Scientist: What is the target, and where is its site?

Colleague: It is a barstar (barnase inhibitor) domain-containing protein from an Elusimicrobiota bacterium, possibly just one domain of it. The site spans a helical face and neighboring strands and loops.

Scientist: The target sequence is: MIFIMNDNFLATPLPPDIADMTVFEAAAISASARRAGFAVFELDGAGMKAKPALMEHIARSLAFPGDFGENWDALIDYLGDMANFHKNNKILILIGAAAEIAGSDPALYSELRNVCGLACNNAREWSKGAVILKFIFIS

The starting design, a 94-residue minibinder, is: NSLSLSLLSGGESYLVRRLAFRVVSLVVERFEDIVEKAEKEGKTDRELVEEIIEKIEKEEPEYAEAIKKHKEKLIEIGLEALKELYKRNGIEPN

The predicted pose of the binder on its target:
Amino acid sequence: MIFIMNDNFLATPLPPDIADMTVFEAAAISASARRAGFAVFELDGAGMKAKPALMEHIARSLAFPGDFGENWDALIDYLGDMANFHKNNKILILIGAAAEIAGSDPALYSELRNVCGLACNNAREWSKGAVILKFIFIS
Amino acid sequence: NSLSLSLLSGGESYLVRRLAFRVVSLVVERFEDIVEKAEKEGKTDRELVEEIIEKIEKEEPEYAEAIKKHKEKLIEIGLEALKELYKRNGIEPN
């Protein structure tokens, strides 16, 4: 087996939980993630430039069950529970065109990053380290 | 390095971006097979990337027109991905 990528990011439930990558880097680590048994989800930052659109896009793209309340607290909880929803303890979420979010609404972008981090912490704590939840913002 | 970003600019760039991501992902995923085929079958890197793109076309026929329209750009992206993989693995390009 030819080693293709050093992916310590994916190998542990521990931080760092969030990475910023180019398209090539994200595609490469995504392929490694799939080989390692990760469920990989792709979000489109171009569709996430306002809070209502962001909530709707994430819920649809990640197939959130039930009545998602479309607020930050609910988002933290639902993201943290992705392993349960998708019956896979290894979850990688890619946010494409992330600069479009940051350029349109920097405060929204900052809140999204905070939510992602809190979700990863919850996933880790709730599962006692059995769940790996990671986010990659693609510029 | 930012090579793939320059190839993704423009109005149709979103669809091409999604296809390019798929191409790069498969090149990485199938890298061992690509190296093996290059050695055993004498195929060029371009021919191997073309096979990856044909696989996408077969698996996702709804994208066939977009793939056909942007095939050279997708080949360039796949070759750049393969070049980077060769570099990271200490293998000389074919």

How should I read the outcomes?

Colleague: The structures and binding changes may look convincing, but all are computed rather than measured. Each mutant is compared with the working design, meaning the best so far.

Scientist: What does p.Ser25Val do in the binder's first helix?

Colleague: Predicted affinity rises, and this becomes the working design. The starting binder has no reliable placement, whereas Val25 rests against target Ala27. Trading a hydroxyl for a small hydrocarbon branch probably suits alanine's methyl group.

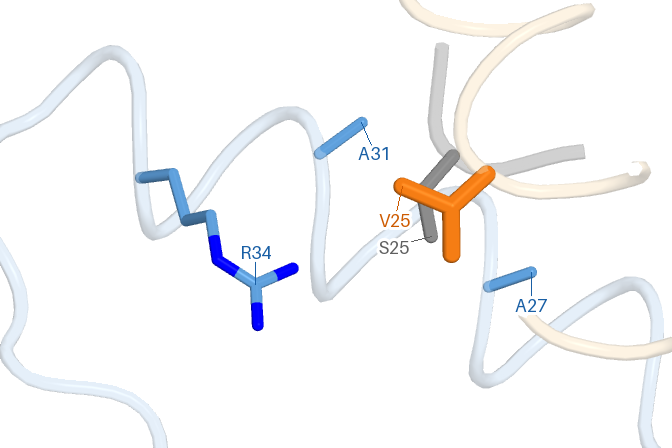
The p.Ser25Val mutation with target Ala27, Ala31 and Arg34, showing the old side chain in gray, the new in orange and target residues in blue. In every panel, a dashed line is a polar contact in that particular model; the text goes by what most predictions agree on, which may be fewer bonds.

Scientist: And p.Tyr14Ile, earlier in that helix?

Colleague: It is predicted to boost binding, so it is kept. Both side chains lie against target Asp44, so the contacts leave the gain unexplained, though the smaller isoleucine may fit more easily.

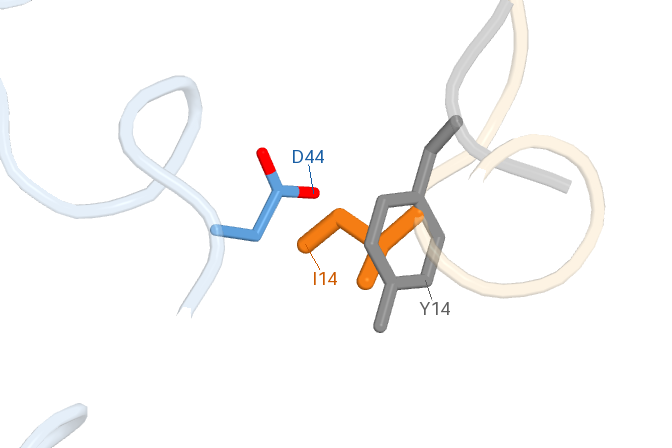
The p.Tyr14Ile mutation beside target Asp44.

Scientist: What about its neighbor, p.Leu15Glu?

Colleague: Computed binding goes down, and Leu15 stays. Neither residue touches the target consistently, so no direct contact accounts for this. Added negative charge might be unwelcome near the target's acidic Glu42 and Asp44.

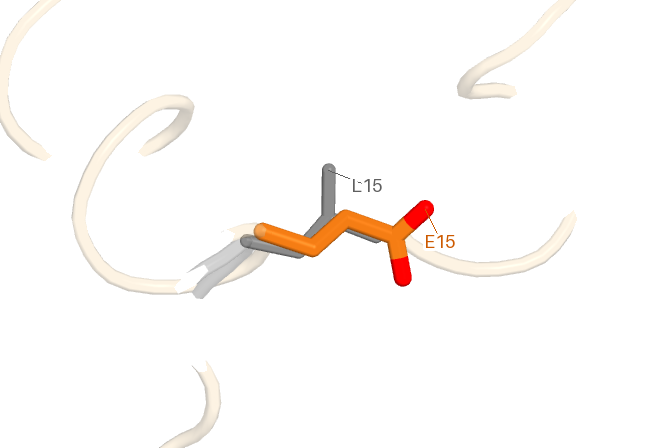
The p.Leu15Glu mutation, with no target residue close enough to draw.

Scientist: How does p.Leu8Arg fare in the binder's opening loop?

Colleague: Predicted affinity is about the same, so it is not adopted. Leucine's contact with target Val23 disappears, and arginine finds no stable partner. Elsewhere, binder Glu32 picks up target Ile2, which may compensate.

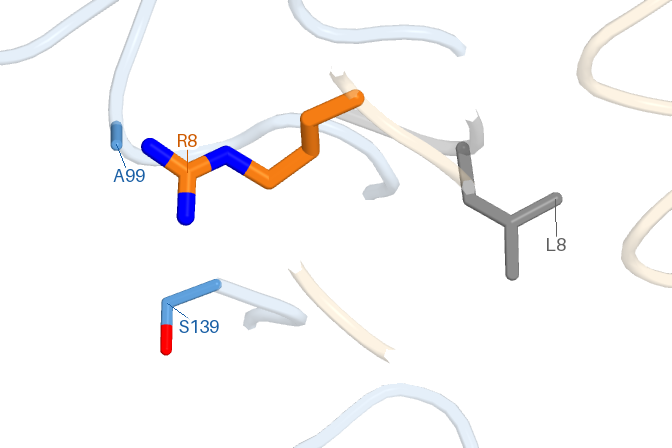
The p.Leu8Arg mutation, with the old binder laid onto the new pose, near target Ala99 and Ser139.

Scientist: And p.Leu8Ile at the same position?

Colleague: Computed binding holds roughly level, and Leu8 remains. Isoleucine meets target Val23 as leucine does. Since keeping and losing that contact give similar results, it probably contributes little.

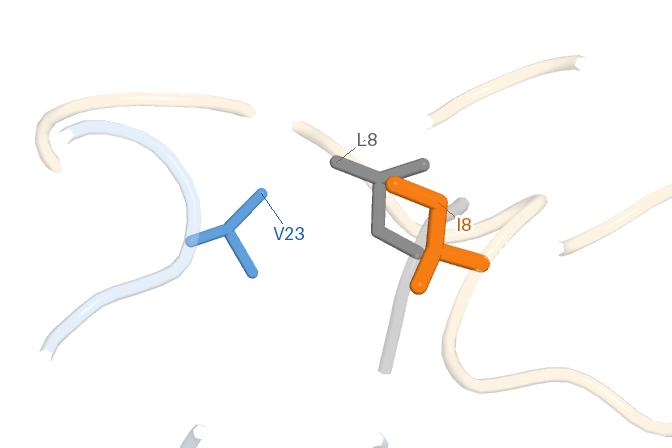
The p.Leu8Ile mutation beside target Val23.

Scientist: What happens with p.Glu32Asp in the first helix?

Colleague: Predicted binding hardly moves, so Glu32 stays. Glutamate lies against target Met1 and hydrogen-bonds to its backbone. Aspartate, one carbon shorter, only grazes Met1, suggesting that the bond is dispensable.

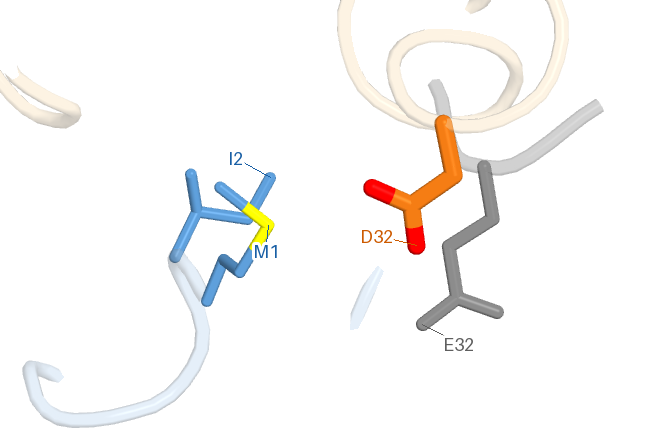
The p.Glu32Asp mutation with target Met1 and Ile2.

Scientist: What does p.Val25Phe do?

Colleague: Predicted affinity falls sharply, and Val25 is retained. In the working design, valine nestles against target Ala27 and Ala31; with phenylalanine, the binder cannot be placed reliably. Those small alanines probably let the helices approach too closely to leave room for a ring.

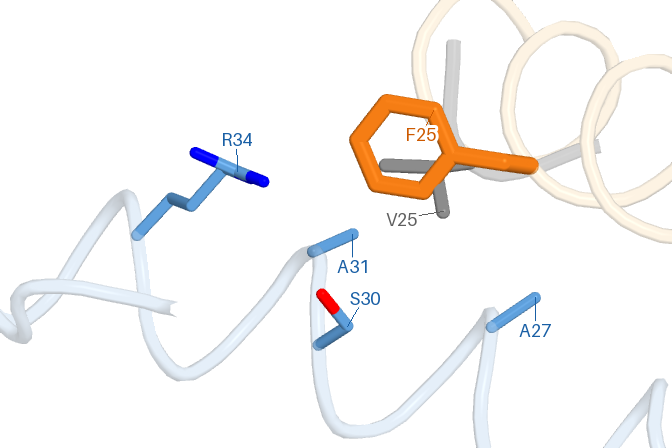
The p.Val25Phe mutation with target Ala27, Ser30, Ala31 and Arg34.

Scientist: How about p.Glu32Ala?

Colleague: Computed binding is essentially unchanged, and the working design stands. Alanine gives up the packing and hydrogen bond at target Met1 and merely brushes Ile2. As with aspartate, the loss seems cheap, perhaps because water readily replaces a hydrogen bond at a chain end.

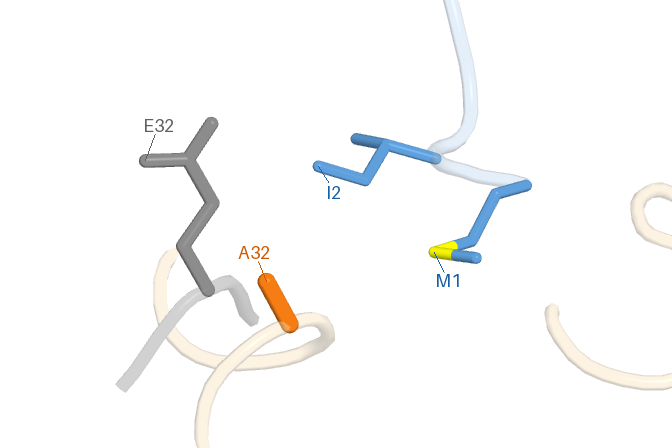
The p.Glu32Ala mutation with target Met1 and Ile2.

Scientist: In the binder's third helix, what comes of p.Glu84Ala?

Colleague: It is predicted to diminish binding, so Glu84 stays. Both residues touch target Phe24, and binder Ala81 also settles against it in the mutant. The contacts alone do not explain the drop, but glutamate's longer side chain may cover the ring better.

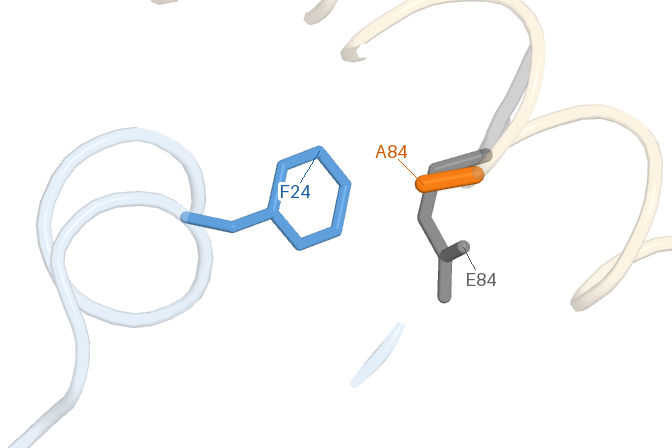
The p.Glu84Ala mutation beside target Phe24.

Scientist: And p.Ala81Arg, a helical turn away?

Colleague: Computed binding goes down steeply, and Ala81 remains. Alanine only skims target Phe24, yet with arginine no dependable binding arrangement emerges. A long, charged side chain probably crowds this nonpolar patch. A light contact need not mean there is spare room.

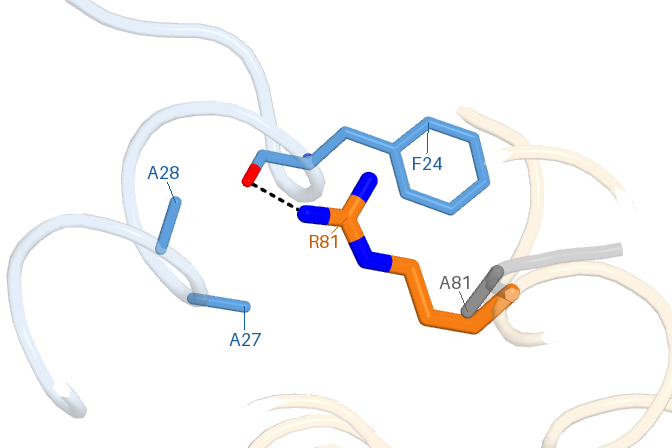
The p.Ala81Arg mutation with target Phe24, Ala27 and Ala28.

Scientist: What about p.Arg88Ile, further along that helix?

Colleague: Predicted affinity stays about level, so Arg88 is kept. Arginine lies against target Phe24, while isoleucine reaches both Phe24 and Phe3, and binder Glu32 gains target Ile2. Arginine's hydrocarbon stem may already supply the packing needed here, leaving little for extra contacts to add.

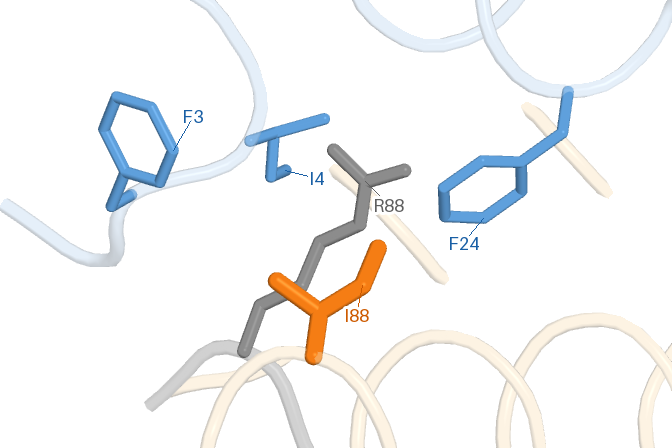
The p.Arg88Ile mutation with target Phe3, Ile4 and Phe24.

Scientist: Back in the first helix, how does p.Val28Ile do?

Colleague: Computed binding goes up, and Ile28 joins the working design. Valine touches target Ile2, Ala28 and Ala31; isoleucine keeps Ala28 and exchanges the others for Phe24 and Ala27. Its extra carbon plausibly fills the space between the ring and the alanines more snugly.

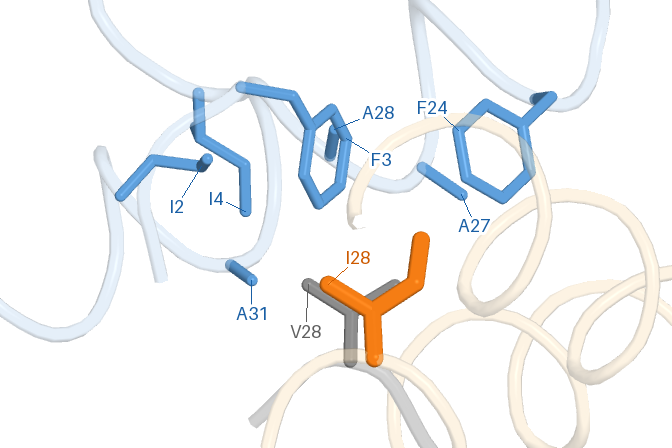
The p.Val28Ile mutation amid target residues including Ile2, Phe24, Ala27, Ala28 and Ala31.

Scientist: What does p.Ser2Asn do in the opening loop?

Colleague: It leaves predicted binding much as it is, and is not carried forward. Neither small polar residue has a lasting contact with the target, which fits the lack of effect.

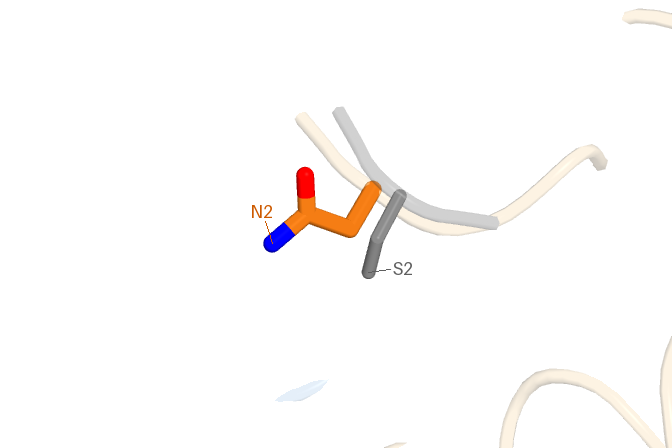
The p.Ser2Asn mutation, with no target residue within drawing range.

Scientist: And p.Arg18Trp in the first helix?

Colleague: It is predicted to diminish binding greatly, so Arg18 stays. Arginine hydrogen-bonds to the backbone of target Glu42. Tryptophan also hydrogen-bonds to Glu42, but binder Phe21 loses its contact with target Ile138. The rigid ring may disturb nearby packing, and removing a positive charge beside acidic target residues could add to the cost.

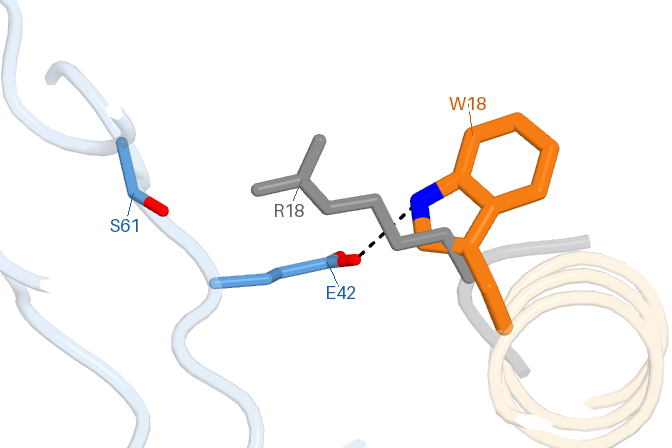
The p.Arg18Trp mutation with target Glu42 and Ser61.

Scientist: How does a mutant combining p.Leu3Glu, p.Phe31Tyr and p.Leu85His fare?

Colleague: Predicted affinity falls a long way, and none is kept. In the binder's loop, Leu3 touches target Val23 and Phe24, while glutamate holds neither. In the first helix, Phe31 meets target Met1, while tyrosine has no consistent partner. In the third, Leu85 contacts target Phe3 and Phe24, while histidine keeps only Phe24. Each mutation adds polarity against nonpolar residues, a likely cause, but their separate effects are unknown.

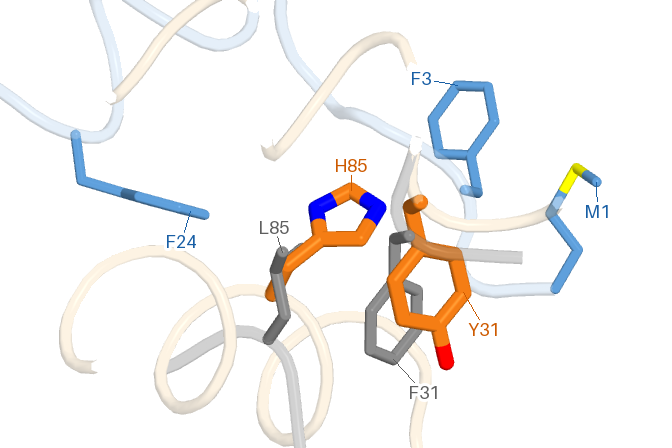
The p.Leu85His and p.Phe31Tyr mutations with target Met1, Phe3 and Phe24.

Scientist: What about p.Leu3Ile, p.Leu7Ser and p.Glu65Lys together?

Colleague: Predicted affinity rises, and all three enter the working design. Ile3 preserves leucine's contacts with target Val23 and Phe24. Binder positions 7, in the loop, and 65, in the third helix, make no persistent target contact before or after. Elsewhere, binder Phe31 gains target Ile2, and binder Asn89 settles against target Phe3 and hydrogen-bonds to its backbone. The target's N-terminal segment may be better seated, though no single mutation can take the credit.

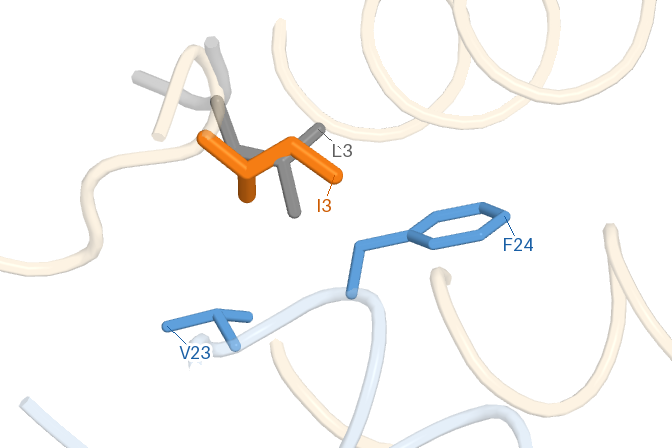
The p.Leu3Ile mutation with target Val23 and Phe24.

Scientist: What does p.Ser2Asn do on this background?

Colleague: Computed binding again shows little change, so Ser2 remains. As before, neither serine nor asparagine engages the target steadily.

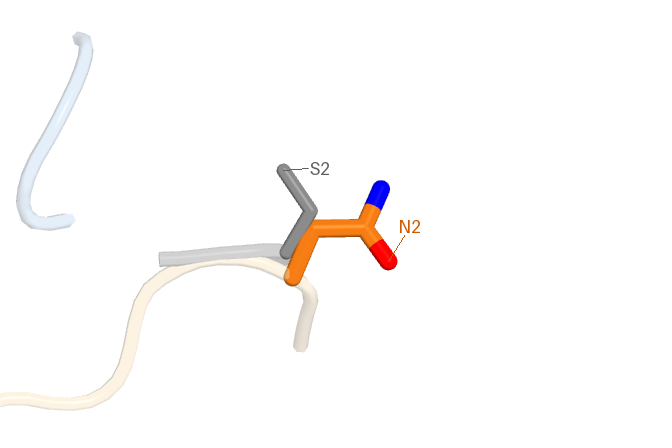
The p.Ser2Asn mutation, with no target residue near enough to show.

Scientist: Which design is best overall?

Colleague: The one carrying p.Leu3Ile, p.Leu7Ser, p.Tyr14Ile, p.Ser25Val, p.Val28Ile and p.Glu65Lys. Its predicted binding is far better than the starting design's, and its interface is modelled with confidence.

Its sequence is: NSISLSSLSGGESILVRRLAFRVVVLVIERFEDIVEKAEKEGKTDRELVEEIIEKIEKEEPEYAKAIKKHKEKLIEIGLEALKELYKRNGIEPN

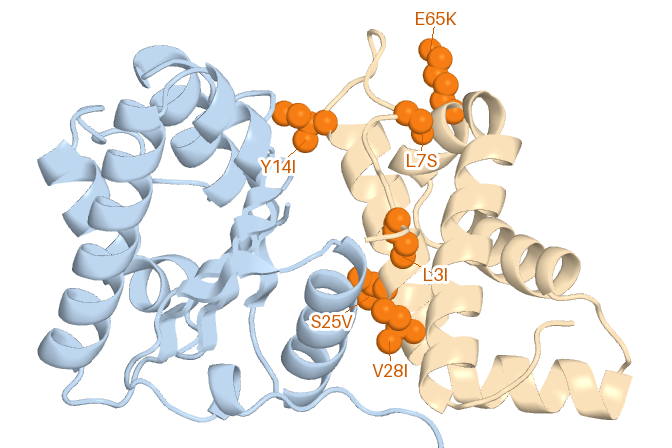
The whole final complex, with the target in pale blue, the binder in pale orange and side chains that differ from the start as orange spheres.

Scientist: So what does this target want from a binder?

Colleague: The predictions favor closely fitted nonpolar side chains along the target helix from Val23 to Ala31. Binder Val25 and Ile28 suit its alanines, supported by Val24. Binder Phe21 reaches from that helix to target Glu42, Leu94 and Ile138, though its importance is inferred from contacts alone.

Around target Phe24, they favor hydrocarbon cover: an aliphatic residue at binder position 3, Leu85, the stem of Glu84, and arginine or isoleucine at 88. Binder Leu85, Arg88 and Asn89 also hold target Phe3.

At the acidic strand, they favor isoleucine over tyrosine at binder position 14, against target Asp44, and arginine at 18, bonded to the backbone of target Glu42. Binder Arg17 adds a modelled salt bridge to Asp44.

Binder positions 2, 8 and 32 tolerate the substitutions tried. The predictions argue against phenylalanine at 25, arginine at 81, tryptophan at 18, glutamate at 15, alanine at 84, and making 3, 31 and 85 more polar together.